# Substitutions in a nanobody directed at a peptidoglycan binding domain-containing protein

The starting design was a 121-residue nanobody modelled against a peptidoglycan binding domain-containing protein from Candidatus Levybacteria, possibly a single domain of it. No assay was performed: all structures and effects on binding were computed.

Target sequence: MQQTKKQKLRVKRKKFGLVLMLTGYSILLLTGFSYLVQLRFFPDALISPISKQSFASIAAVLERKKIAYESIEKIDNYYLIRMKDNGEVLIPDKKNLEEQVSSLQLILARLKIEGKTFRRLDFRYEKTVILF

Starting design: QVQLVESGGGLVQAGGSLRLSCAASGYTSDDYVFGWFRQAPGKEREGVAAMNAAGDSTLYADSVKGRFTISRDKGKNTVYLQMDSLKPEDTATYYCAAIDLPRADDDNLQWGQGTQVTVSS

Numbering runs sequentially along each chain, not by an antibody scheme.

The binder lay along a target helix. Its Val33 (CDR1), Ala50 and Leu59 (CDR2), and Ile99 and Leu101 (CDR3) together covered target Gln105 through Ala109. Binder Phe37, Ala97 and Ile99 met target Ile113, while framework Arg45 and Gly47 hydrogen-bonded to the target's Ile113 backbone and Glu114, respectively. Binder Asp31 and Pro102 touched Lys66 in a target loop.

Each variant was built on and compared with the best design so far, called the reference.

## 1. D31G

D31G likely left complex formation about unchanged. Asp31 in CDR1 had formed a salt bridge with target Lys66, which glycine only grazed. The bridge appeared dispensable, although a new hydrogen bond from binder Asp56 to target Ser102 may have compensated. The starting design remained the reference.

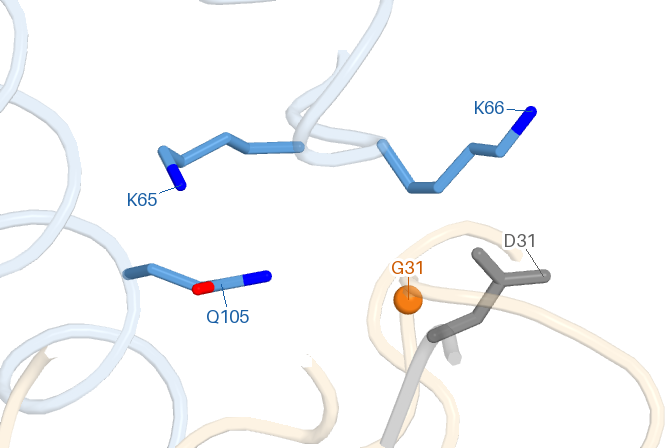
D31G beside target Lys65, Lys66 and Gln105, with the old side chain in gray, the new one in orange and target residues in blue. Each close-up shows one of several predicted models, with close polar atoms joined by dashes; some don't hold up in repeat predictions, and the text doesn't count them.

## 2. A50E

The model indicated that A50E greatly strengthened the interface. Ala50 in CDR2 had touched only target Leu106. The longer glutamate reached target Arg110 and Ile113, forming a salt bridge and a backbone hydrogen bond with the arginine. Both reach and complementary charge plausibly helped. This variant became the reference.

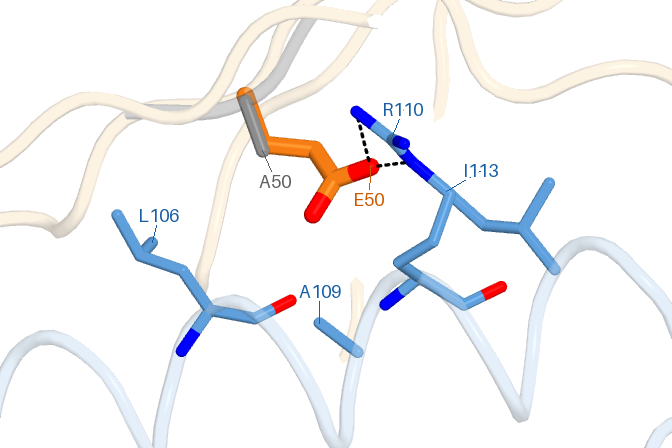
A50E with target Leu106, Ala109, Arg110 and Ile113.

## 3. E50A and L109I

The E50A/L109I variant was predicted to bind far less tightly than the reference. Alanine removed the carboxylate that had paired with target Arg110, and isoleucine replaced a CDR3 leucine lying against target Lys112 and Ile113. No reliable pose emerged, so new contacts could not be assessed. Undoing the previous substitution probably contributed, and both changes were discarded.

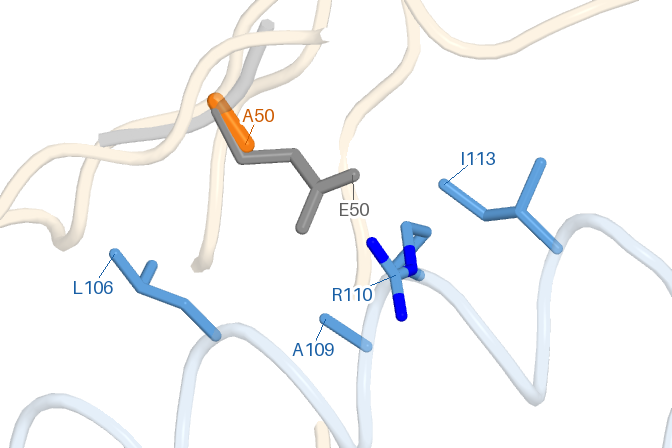
E50A with target Leu106, Ala109, Arg110 and Ile113.

## 4. L101G and R103W

After L101G and R103W, the binder showed a predicted gain in affinity. In CDR3, glycine gave up Leu101's contacts with target Gln105, Leu108 and Ala109. Trp103 settled against target Leu108, whereas Arg103 had only brushed target Lys112. Binder Asp100 also gained a salt bridge with target Lys66. A more flexible loop and a nonpolar ring may both have helped, but neither was tested alone. This variant became the reference.

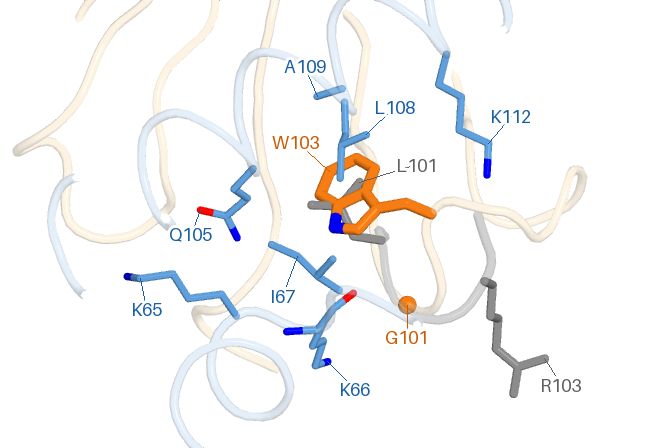
R103W and L101G near target Lys66, Gln105, Leu108, Ala109 and Lys112, with the old binder superposed on the new pose.

## 5. P102L

With P102L, predicted binding stayed about level. Pro102 had made only glancing contacts. Leucine, which has the backbone NH that proline lacks, formed main-chain hydrogen bonds with target Lys66 and Ala68 and rested on target Ile67, Gln105, Leu108 and Ala109. The contacts did not explain why this richer fit brought no gain, and the reference was retained.

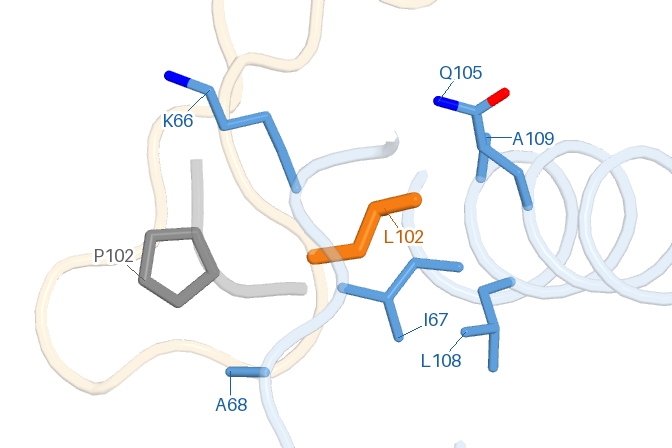
P102L with target Lys66, Ile67, Ala68, Gln105, Leu108 and Ala109.

## 6. I99V, D100N, P102L and D107E

Together, I99V, D100N, P102L and D107E likely favored complex formation. Within CDR3, Val99 kept target Ala109 but lost Ile113, and Asn100 gave up the salt bridge to target Lys66. Leu102 again bonded to the target loop's backbone. Glu107 formed a salt bridge with target Lys112, where the shorter aspartate had made no stable contact. Because P102L alone had been neutral, the gain presumably required at least one other change. All four entered the reference.

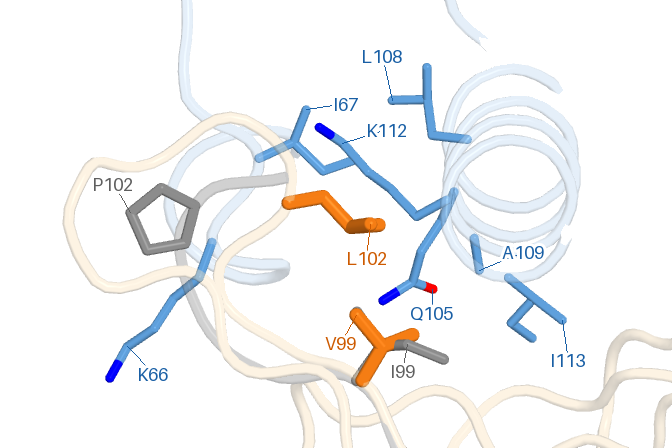
P102L and I99V with target Lys66, Gln105, Leu108, Ala109, Lys112 and Ile113.

## 7. L102Y

In the model, L102Y weakened the interface. Tyrosine lost leucine's backbone bond to target Ala68 and its packing on target Gln105 and Ala109. It hydrogen-bonded to target Asp85, while binder Trp103 lost its contacts with that residue and with target Met83. The tyrosine may therefore have competed with its neighbor for one site. Leu102 was kept.

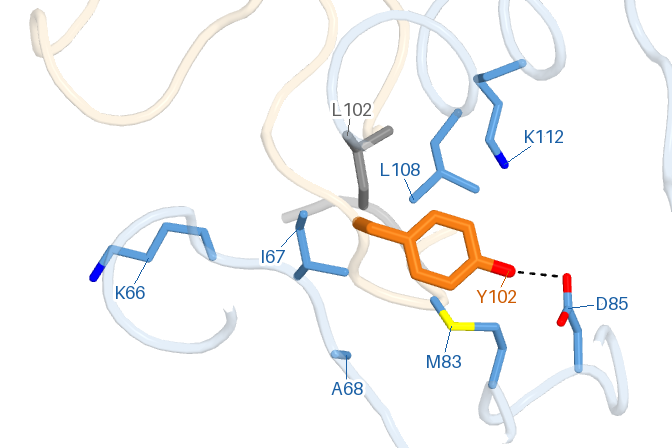
L102Y with target Lys66, Ala68, Met83, Asp85 and Leu108.

## 8. E50M and V99F

The E50M/V99F variant was expected to bind less tightly than the reference. Met50 lay against target Ala109 and Arg110 but could not keep glutamate's salt bridge. Phe99 extended from target Ala109 to Lys112 and Ile113, while binder Ala97 lost contact with that isoleucine. Either the lost charge or crowding by the ring could have been responsible. Neither substitution was kept.

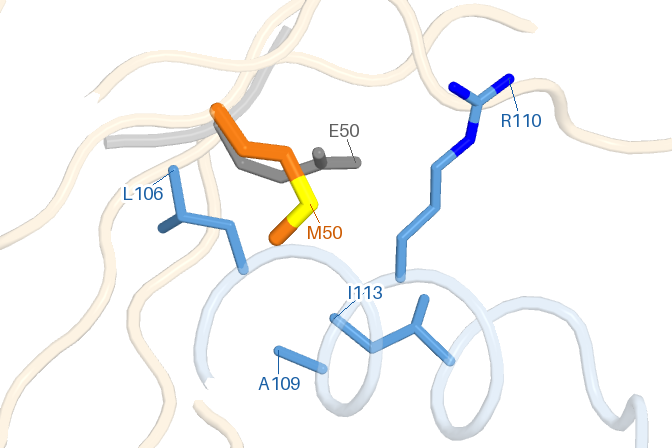
E50M with target Leu106, Ala109, Arg110 and Ile113.

## 9. A97S, L102I, D105R and L109M

After A97S, L102I, D105R and L109M, computed affinity was on a par with the reference. Among these CDR3 residues, Ser97 still touched target Ile113, and Ile102 preserved the backbone bonds but left target Gln105. Arg105 lost aspartate's salt bridge with target Lys84, and Met109 added target Lys112 to its Ile113 contact. Small gains and losses may have cancelled. The reference stood.

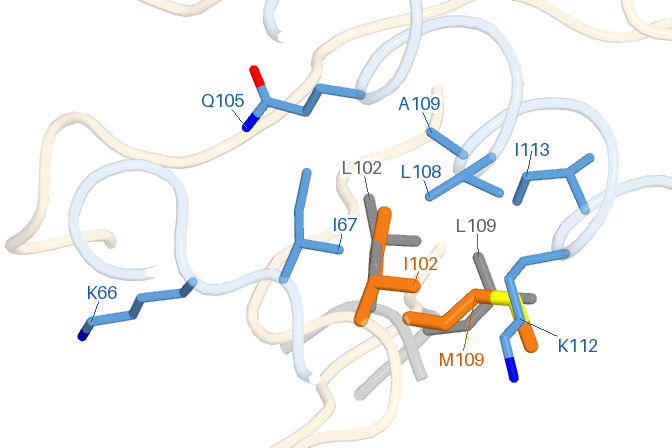
L102I and L109M with target Lys66, Leu108, Ala109, Lys112 and Ile113.

## 10. E50A, L102F, W103F and L109I

With E50A, L102F, W103F and L109I, predicted binding fell. Ala50 lost target Arg110, and binder Ile109 lost target Ile113. Phe102 preserved leucine's contacts, while Phe103 occupied tryptophan's site without its hydrogen bond to target Asp85. The decline resembled that of variant 3, which shared E50A and L109I, but was smaller and could not be assigned to one change. None was adopted.

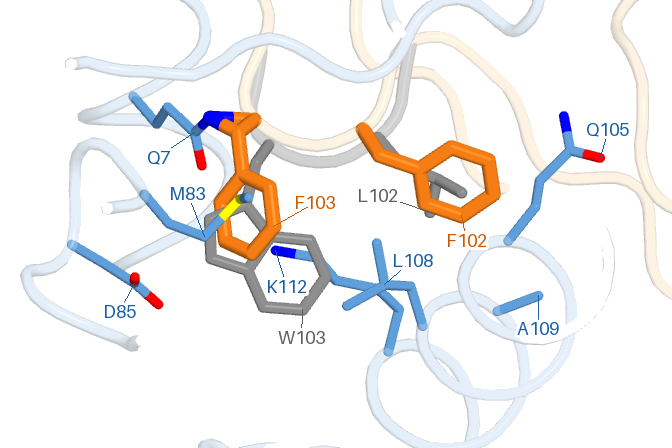
W103F and L102F near target Met83, Asp85, Gln105, Leu108 and Lys112, with the old binder superposed on the new pose.

## 11. T58Y and L109D

T58Y with L109D likely disfavored complex formation. Position 58 in CDR2 only skimmed target Leu106 with either side chain. Binder Asp109 traded leucine's packing on target Ile113 for a salt bridge with target Lys112, which binder Trp103 no longer touched. A further acid may have offered little to a lysine already paired with binder Glu107. The reference was unchanged.

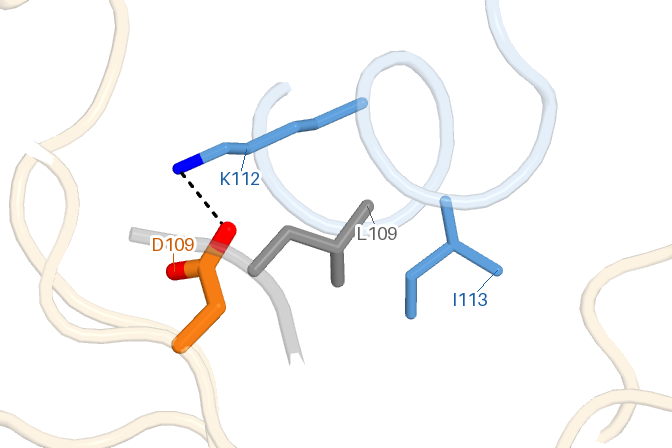
L109D with target Lys112 and Ile113.

## 12. Y32L and V33Q

According to the model, Y32L and V33Q greatly weakened the interface. Position 32 in CDR1 made no lasting contact before or after. Val33 had covered target Gln105, Leu106 and Ala109, whereas glutamine retained only Gln105, and binder Asp31 and Gly47 lost their backbone hydrogen bonds to the target. A polar side chain probably suited this largely nonpolar patch poorly, although Tyr32 may also have supported the loop. Both were discarded.

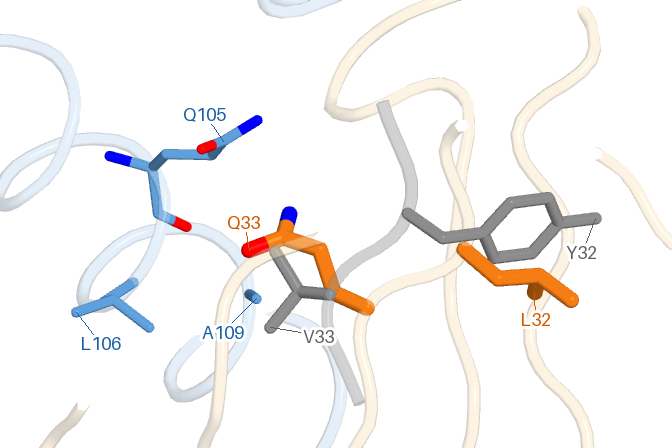
V33Q and Y32L with target Gln105, Leu106 and Ala109.

## 13. E50W and W103Y

The E50W/W103Y variant was predicted to bind more tightly than the reference. Trp50 gave up the salt bridge but spanned target Leu106, Arg110 and Ile113, suggesting that broad packing could substitute for charge. Tyr103 kept the hydrogen bond to target Asp85 and most of tryptophan's packing, exchanging target Phe118 for Ala68. Their contributions were not separated, and both entered the reference.

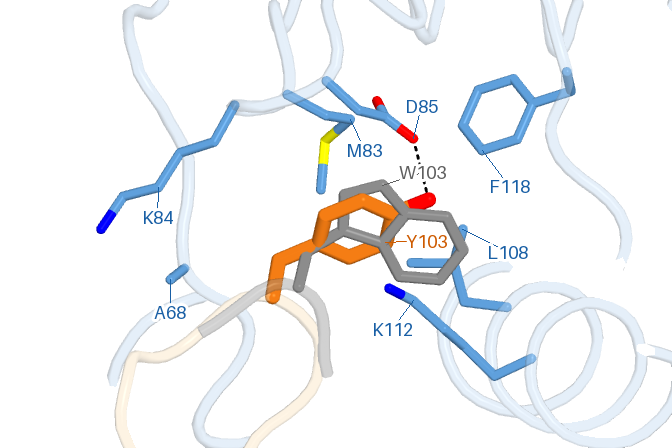
W103Y with target Ala68, Met83, Asp85, Leu108, Lys112 and Phe118.

## 14. Y103D

After Y103D, the binder showed a large predicted loss in affinity. Tyr103 had lain against target Ala68, Met83, Asp85, Leu108 and Lys112, of which aspartate reached only Ala68. The short acid presumably left the site unfilled and may have been repelled by target Asp85. Tyr103 was retained.

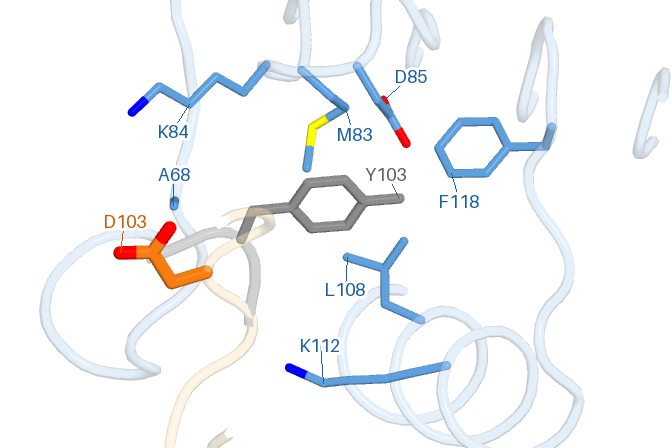
Y103D with target Ala68, Met83, Asp85, Leu108 and Lys112.

## 15. L59K

With L59K, computed binding went down. Leu59 in CDR2 had rested on target Leu106, Ile107 and Arg110. Lysine gained a hydrogen bond to target Ser103 but lost Arg110, possibly through charge repulsion. Binder Trp50 and Val99 also lost target Ile113. Leu59 was kept.

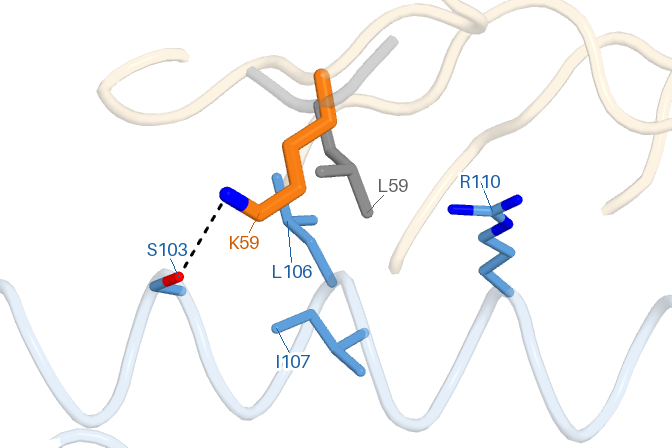
L59K with target Ser103, Leu106, Ile107 and Arg110.

## 16. G101S and Y103R

G101S with Y103R likely disfavored complex formation strongly. Ser101, like glycine, scarcely reached target Lys66. Arg103 lost all of tyrosine's packing and its bond to target Asp85, making only a backbone hydrogen bond to target Lys112. Loss of the ring was the likelier cause, as in variant 14, although serine may have restricted the loop. The reference stood.

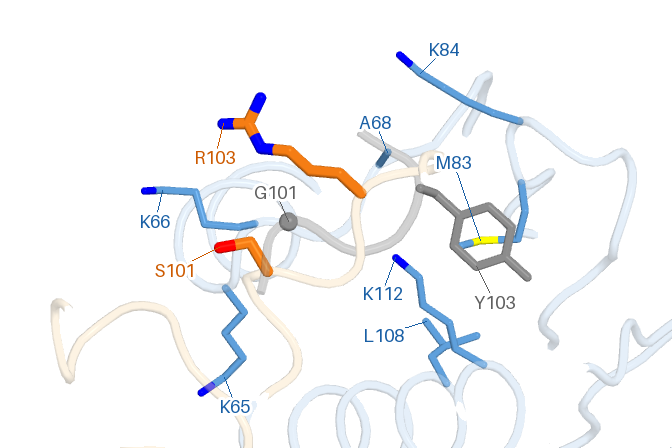
Y103R and G101S with target Lys66, Ala68, Met83, Leu108 and Lys112.

## 17. L59F and Y103F

The model indicated that L59F and Y103F weakened the interface. Phe59 touched the same target residues as leucine. Phe103 kept tyrosine's packing and added target Phe118, but lacked the hydroxyl that had bonded to target Asp85. That loss offered a plausible explanation, although the bulkier residue at 59 could not be excluded. Neither was adopted.

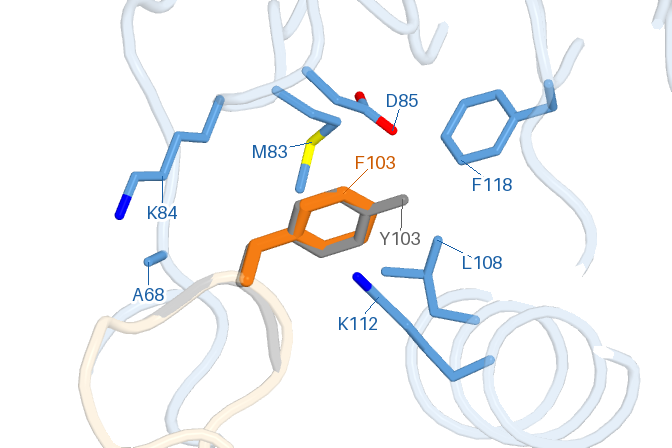
Y103F with target Ala68, Met83, Asp85, Leu108, Lys112 and Phe118.

## 18. D31S

The D31S variant was expected to bind about as tightly as the reference. Serine lost the salt bridge to target Lys66 but preserved packing on target Lys65 and Lys66 and the backbone hydrogen bond to target Gln105. As in variant 1, the charge appeared unnecessary. Asp31 was retained.

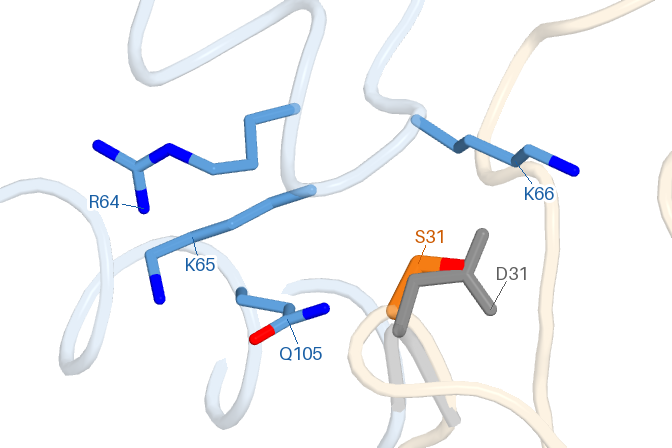
D31S with target Lys65, Lys66 and Gln105.

## Final design

Variant 13 was the best design overall, with a confidently modelled interface and far stronger predicted binding than the start. It carried A50W, I99V, D100N, L101G, P102L, R103Y and D107E.

Final sequence: QVQLVESGGGLVQAGGSLRLSCAASGYTSDDYVFGWFRQAPGKEREGVAWMNAAGDSTLYADSVKGRFTISRDKGKNTVYLQMDSLKPEDTATYYCAAVNGLYADDENLQWGQGTQVTVSS

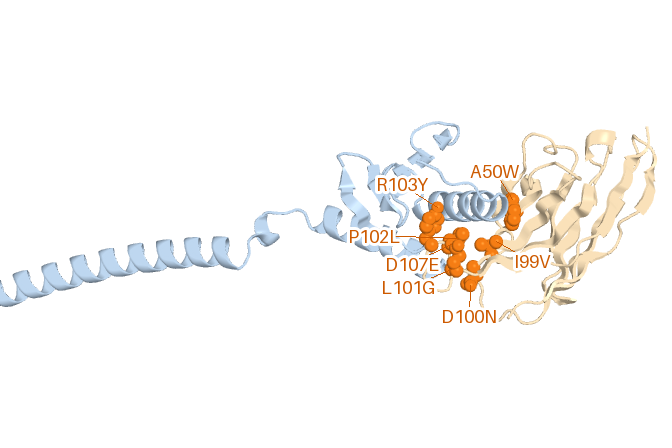
The final complex, with the target in pale blue, the binder in pale orange and side chains that differ from the start as orange spheres.

## What the predictions favored

The predictions favored largely nonpolar coverage of the target helix from Gln105 to Ile113. Binder Val33, Leu59 and Val99 provided this, while framework Phe37, Arg45, Gly47 and Trp111 held the end at target Ile113 and Glu114. Binder position 50 was best served by a side chain that engaged target Arg110 through charge (glutamate) or broad packing (tryptophan).

In CDR3, the favored residue at 103 was an aromatic hydrogen-bond donor, tyrosine or tryptophan, that lay on target Met83 and Leu108 and bonded to Asp85. The best design paired it with Gly101, a Leu102 bonded to the target loop's backbone, and Glu107 against target Lys112.

The predictions argued against charged residues at binder position 103, lysine at 59 and tyrosine at 102. Glutamine at 33, aspartate at 109 and a return to alanine at 50 also appeared unfavorable, though only alongside other substitutions. A salt bridge was not in itself a sign of better predicted binding: the one from binder Asp31 was removed twice with little effect.